Biochemist: The target is a STAS domain-containing protein from Thalassomonas: MSQIEFALSAQGGTLSGEFTRHTVPTLAANTIKKLLKNDNAVLDLKAVSGVDTAGLAWLLALVEQAEKARKEVTLKHLPEDLLKLAKLSGVDHFLPIREC

The starting binder is a nanobody, numbered sequentially along its chain: QVQLQESGGGLVQAGGSLRLSCAVSGITFSDYIMYWYRQAPGKQRELVAIILRLGSAKYADSAKGRFTISRDNTKNTVYLQMDNLKPEDTAVYYCNALGFSGEYWGQGTQVTVSS

Here is the predicted structure of the unmutated complex.
Amino acid sequence: MSQIEFALSAQGGTLSGEFTRHTVPTLAANTIKKLLKNDNAVLDLKAVSGVDTAGLAWLLALVEQAEKARKEVTLKHLPEDLLKLAKLSGVDHFLPIREC
Amino acid sequence: QVQLQESGGGLVQAGGSLRLSCAVSGITFSDYIMYWYRQAPGKQRELVAIILRLGSAKYADSAKGRFTISRDNTKNTVYLQMDNLKPEDTAVYYCNALGFSGEYWGQGTQVTVSS
């Protein structure tokens, strides 16, 4: 059974579960707005268990919206499979990945 | 019903220009990332350009400085302006829409650049 959950945190938020074309459309429409409420946000992806290009599209939407609003967002624990998809699609330089 | 319809291809002499269009219906266009790909006979399909929802763009090395991707969300259309065309740009050009519920492909438009 495929699900994704978003939870606000002090630093921004977390995503848990499957991050795919079957789950991304179930995220609340205001999720990005909630995550970007403060000027500096961290999205923690440690609990993401599966990914596809729909998940990538959502992350790119988040990052571009933050950039246009002059807000900072950082991706923590980006899944390796998602980074591979980003590189294959030529969009990895758009992703603000936190290495440490 | 989702439709991506490429147009603007054709025959052009080297050094010339073409503007490709991809008209999109059946989706909320402003929610989609748009790509242009191309495929020459006997070659693998390759990325040409990408434009994100809010207009951020990236280009393959072969397209940089010669091609410009743009979008008009009021017309549900993505464009590829191709300048200083070379014979090696000869290919079928495809648009692709990627969003939160998946992706869609157009049928392609032929671009032929003669020397």

Structural biologist: All the structures and binding effects here are computed estimates, which only experiments could confirm.

Biochemist: What does L54K, in the binder's CDR2, do?

Structural biologist: The modelled interaction gets weaker. L54 lies against the target's helical residues E64, Q65 and K68, with a backbone hydrogen bond to E64. Lysine adds a backbone bond to K68 but loses the Q65 packing, and its positive charge may be unwelcome near K68.

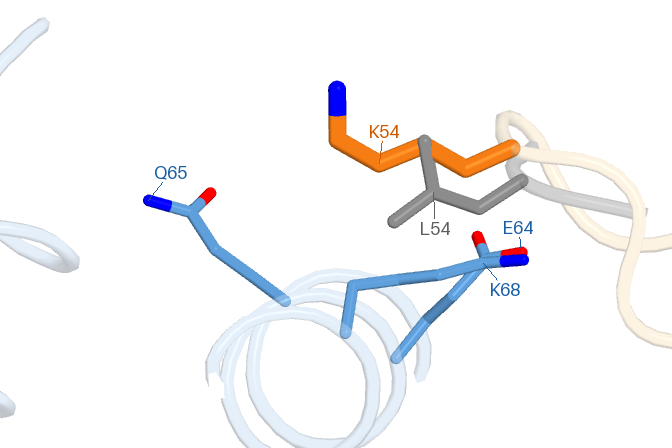
L54K beside target E64, Q65 and K68, with the old side chain gray, the new one orange and target residues blue. These views use one predicted model apiece and draw its polar contacts as dashes; the text goes by what most predictions agree on, which may be fewer bonds.

Biochemist: And F100R, in CDR3?

Structural biologist: It is predicted to bind far worse. The phenyl ring rests on a nonpolar patch formed by the target's V24, A57, W58 and A61. Arginine gives that up to lie against P25 and hydrogen-bond to its backbone, apparently a poor exchange.

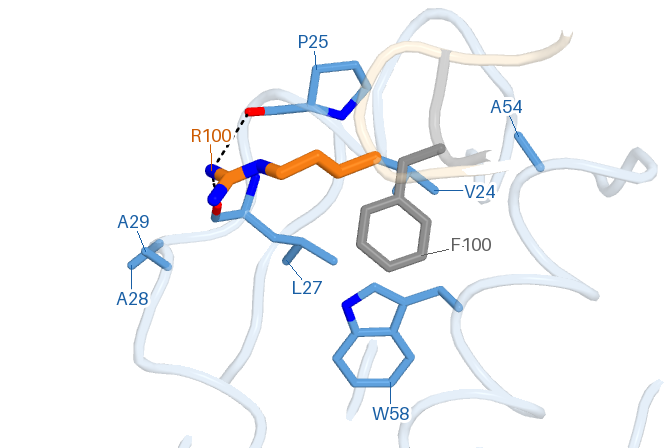
F100R with target V24, P25, A54 and W58.

Biochemist: How does I33L fare in CDR1?

Structural biologist: It is inferior by the score. Both isomers pack against the target's A57 and L60, so the contacts don't explain the difference. Isoleucine's branching may simply fit better.

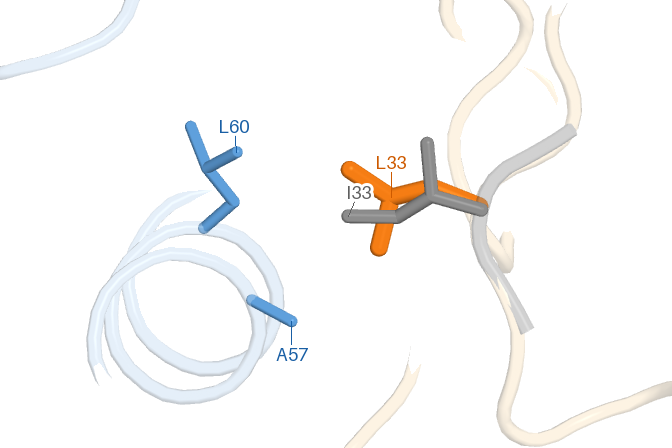
I33L next to target A57 and L60.

Biochemist: What about F100I?

Structural biologist: That is expected to hurt badly. Isoleucine keeps the target's V24 and picks up P25 and A54, but loses A57, W58 and A61. The binder's I33 also comes off A57. Being hydrophobic seems insufficient without the ring's breadth.

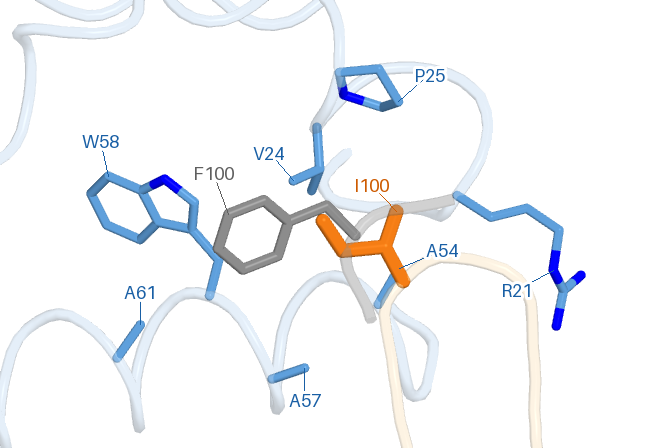
F100I among target V24, P25, A54, A57, W58 and A61.

Biochemist: Next door in CDR3, what comes of S101N?

Structural biologist: The design is predicted to bind worse. Serine and asparagine both only graze the target's R21 and P25, which leaves no evident cause.

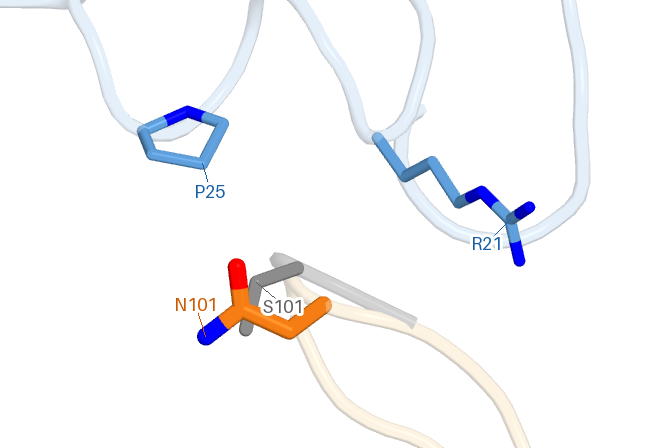
S101N near target R21 and P25.

Biochemist: Back in CDR2, what happens with L54V?

Structural biologist: The modelled interaction gets much weaker. The shorter valine keeps the target's E64 and K68 but loses Q65. Elsewhere, the binder's L52 leaves F94, R53 leaves A61, and S56 loses a hydrogen bond to E64. Binder Y35, Y37 and I50 gain contacts with V91, S89 and F94 respectively, but these apparently cannot make up for a loosened CDR2.

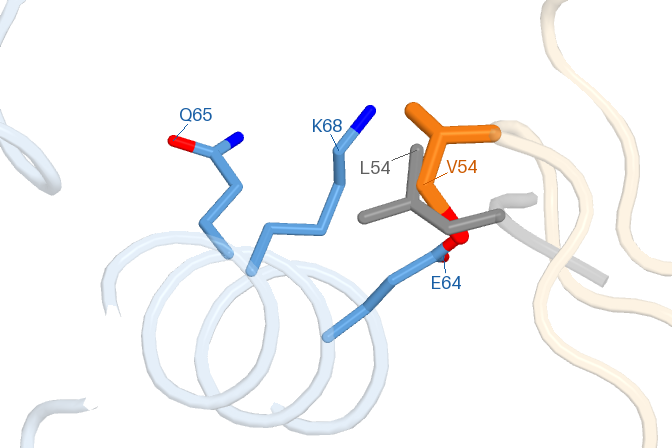
L54V with target E64, Q65 and K68.

Biochemist: And I50K, at the base of that loop?

Structural biologist: It is far inferior by the score. I50 sits against the target's V91, whereas the lysine design cannot be placed reliably, so its contacts are unknown. Burying a charge against a nonpolar surface is a plausible cause.

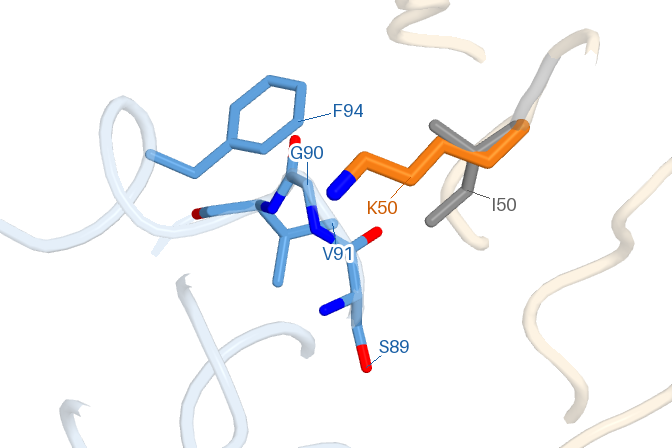
I50K laid onto the earlier design's pose, with target S89, G90, V91 and F94.

Biochemist: What does F100D give?

Structural biologist: A design predicted to bind far worse. Of the ring's partners on the target, aspartate retains only V24. A short, charged side chain is probably ill suited to covering that greasy patch.

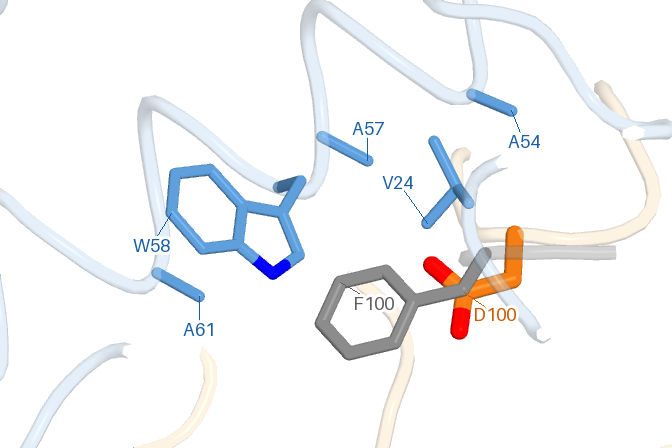
F100D facing target V24, A57, W58 and A61.

Biochemist: How about S101D?

Structural biologist: The modelled interaction is essentially unchanged. Like serine, aspartate just brushes the target's R21 and P25, with no salt bridge to the arginine. The starting sequence remains the working design.

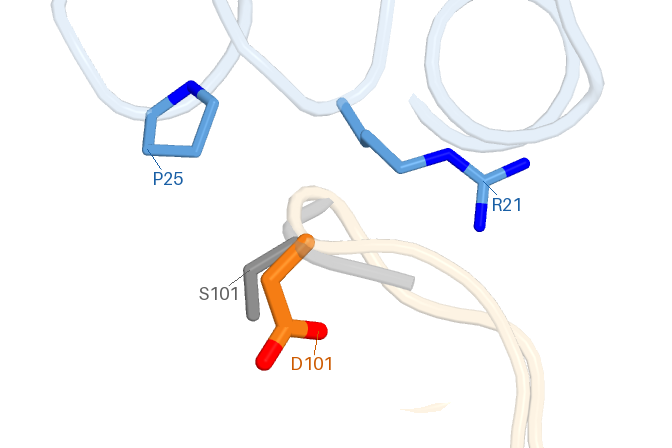
S101D beside target R21 and P25.

Biochemist: One position further along CDR3, what does G102Q do?

Structural biologist: It is expected to hurt. Glutamine, like glycine, hardly meets the target's R21. The binder's Y35 gains packing on V91 and Y37 a hydrogen bond to the S89 backbone, so the contacts offer no reason for the decline.

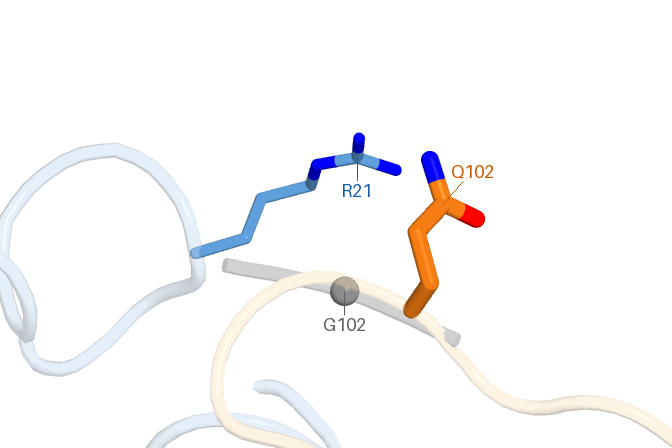
G102Q near target R21.

Biochemist: And G102A?

Structural biologist: The modelled interaction gets much stronger, and this becomes the working design. Alanine still only skims the target's R21. Farther away, the binder's K58 gains a salt bridge to E67, while L52 comes off F94 and R53 off A61. The benefit looks indirect: a methyl group may restrain the loop without glutamine's bulk, though the contacts cannot establish that.

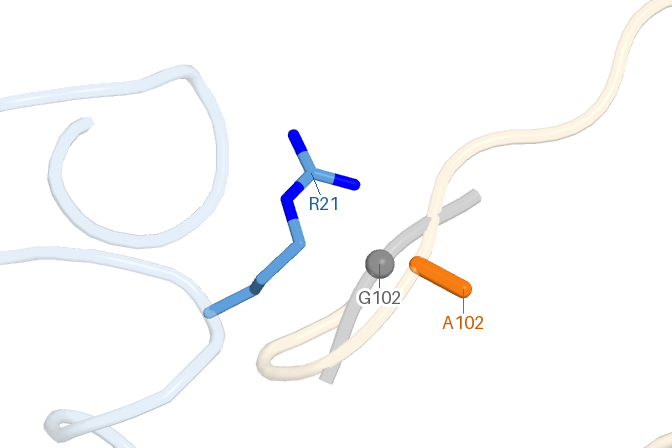
G102A near target R21.

Biochemist: With A102 in place, what does R53Y do in CDR2?

Structural biologist: It is predicted to bind about as well, and is not kept. Tyrosine preserves arginine's backbone hydrogen bond to the target's E64 and adds packing on A61, to no evident benefit.

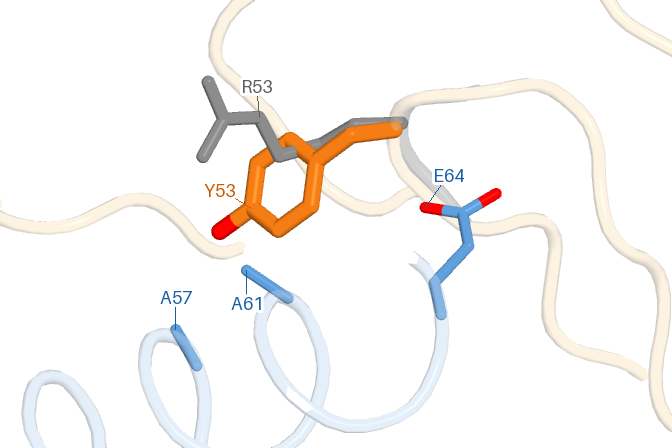
R53Y with target A57, A61 and E64.

Biochemist: What about L54R?

Structural biologist: That design is far inferior by the score. Arginine keeps the backbone bond to the target's E64 and the packing on E64 and K68, and even reaches Q65, which leucine now misses. Its charge may be the trouble near K68. Since neutral valine also fares poorly, leucine's shape probably matters too.

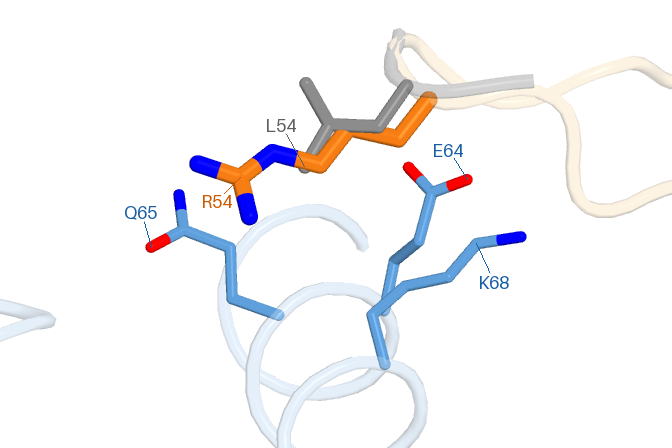
L54R alongside target E64, Q65 and K68.

Biochemist: Staying in CDR2, how does S56E come out?

Structural biologist: It is expected to hurt a great deal. Serine hydrogen-bonds to the target's E64 through both backbone and side chain. Glutamate keeps only the backbone bond and brings a negative charge close to E64 and E67, so repulsion likely replaces a favorable contact.

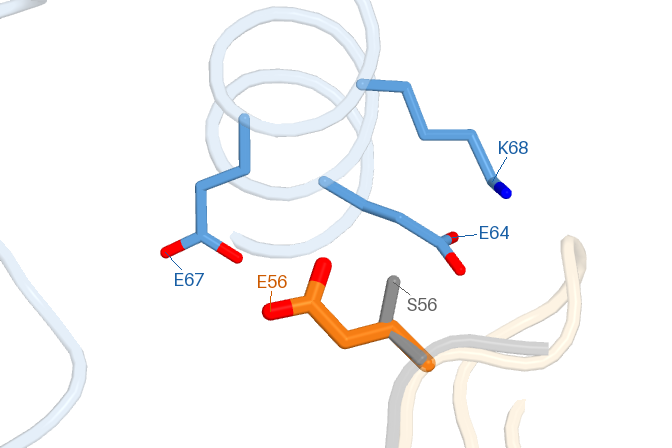
S56E with target E64, E67 and K68.

Biochemist: And R53I?

Structural biologist: It is predicted to bind better, so I53 joins A102 in the working design. Both residues make the same backbone hydrogen bond to the target's E64, leaving the gain unexplained by contacts. Tyrosine also removes the charge without helping, so perhaps the compact, branched side chain steadies the loop.

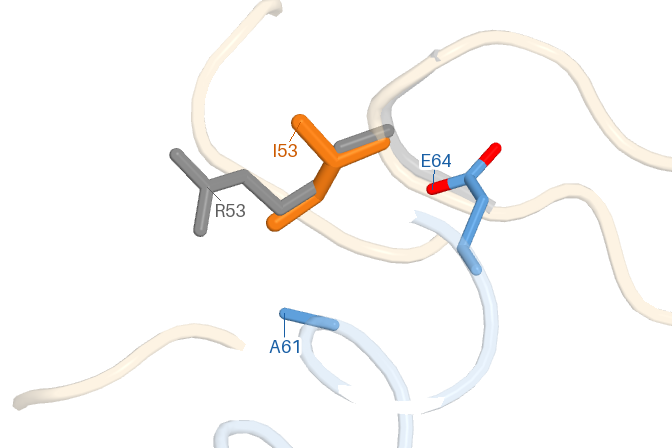
R53I beside target A61 and E64.

Biochemist: On that background, what does I50N do?

Structural biologist: The modelled interaction gets far weaker. I50 now packs on the target's F94, while asparagine makes only glancing contact with S89, G90, V91 and F94. The binder's Y37 loses its current hydrogen bond and packing with S89, and K58 loses its salt bridge to E67. Binder L52 gains L60 and F94, and L54 regains Q65, apparently without compensating. Together with lysine, this suggests position 50 needs a nonpolar side chain.

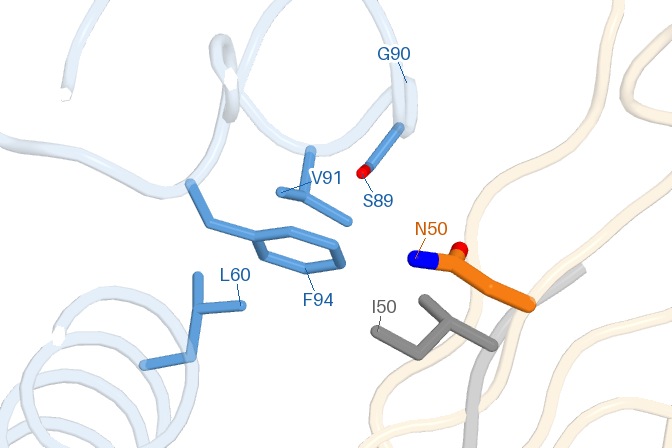
I50N among target L60, S89, G90, V91 and F94.

Biochemist: How does F100I fare alongside I53 and A102?

Structural biologist: It is again predicted to bind worse, though by less than before. Isoleucine holds the target's V24 and W58 and adds P25, while the binder's Y35 gains V91. But A57 and A61 are lost, as with every replacement for this ring, suggesting that reaching them matters.

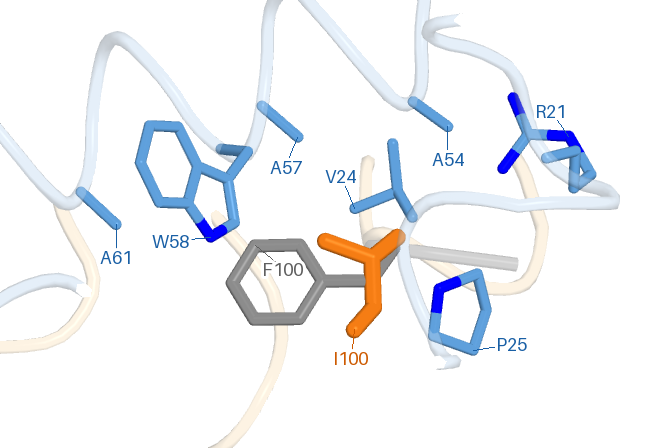
F100I with target V24, P25, A57, W58 and A61.

Biochemist: What about G55V, in CDR2?

Structural biologist: It is expected to make little difference, and glycine stays. Valine preserves the backbone hydrogen bond to the target's E64. Neighboring binder L54 gains packing on Q65 and a backbone bond to K68, with no clear advantage.

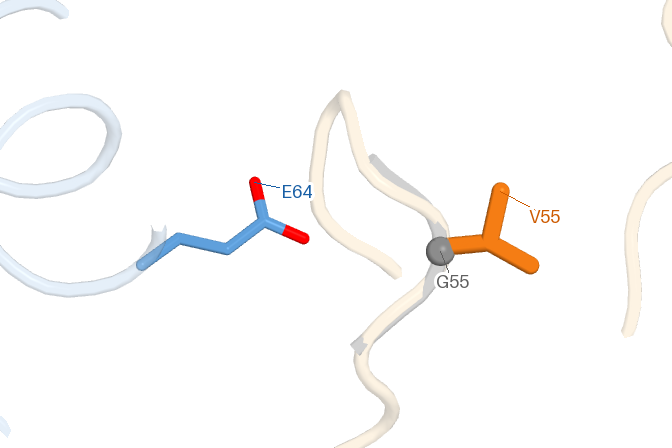
G55V next to target E64.

Biochemist: And I50V?

Structural biologist: It is level with the working design by the score, so isoleucine stays. Valine still packs on the target's F94, and the binder's Y35 gains V91. A slightly smaller side chain seems acceptable if it remains nonpolar.

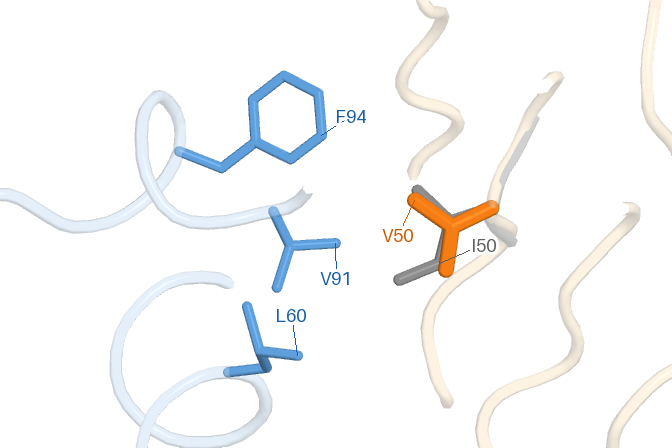
I50V with target L60, V91 and F94.

Biochemist: Which design comes out best overall?

Structural biologist: The one carrying R53I and G102A, which has a confidently modelled interface and is predicted to bind far better than the start. Its sequence is: QVQLQESGGGLVQAGGSLRLSCAVSGITFSDYIMYWYRQAPGKQRELVAIILILGSAKYADSAKGRFTISRDNTKNTVYLQMDNLKPEDTAVYYCNALGFSAEYWGQGTQVTVSS

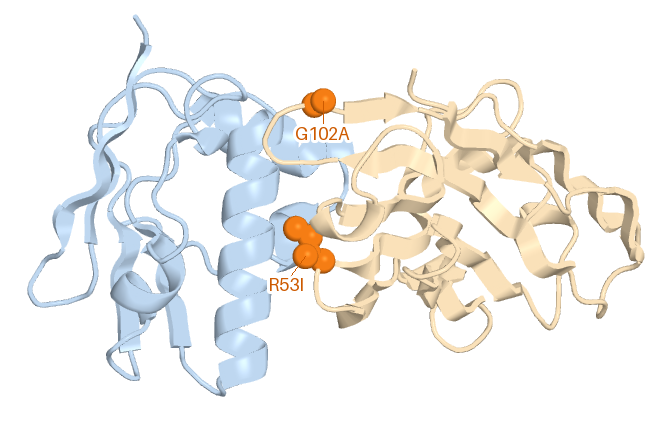
The final complex, with the target pale blue, the binder pale orange and the side chains that differ from the start as orange spheres.

Biochemist: So what does this target want from a binder?

Structural biologist: The predictions favor well-fitted nonpolar side chains around a polar anchor. Binder F100 covers the target's V24, A57, W58 and A61, and none of the replacements tried matches its ring. I33 is preferred to leucine against A57 and L60, and position 50 takes isoleucine or valine against F94.

The anchor is the target's E64, which hydrogen-bonds to the backbone of binder residues 53 to 56 and to the S56 side chain. Leucine does best at 54, and the binder's K58 pairs with E67. Binder Y37, L47, L98 and E103 add contacts around the target's S89, G90, T53 and A57, though no edit tests them. Isoleucine at 53 and alanine at 102 are favored, probably through loop shape.

The predictions argue against charged or polar side chains at 50, charged or smaller ones at 100, basic residues or valine at 54, and an acid at 56 facing the target's glutamates. Asparagine at 101 and glutamine at 102 are also disfavored, although both lie at the very edge of the interface.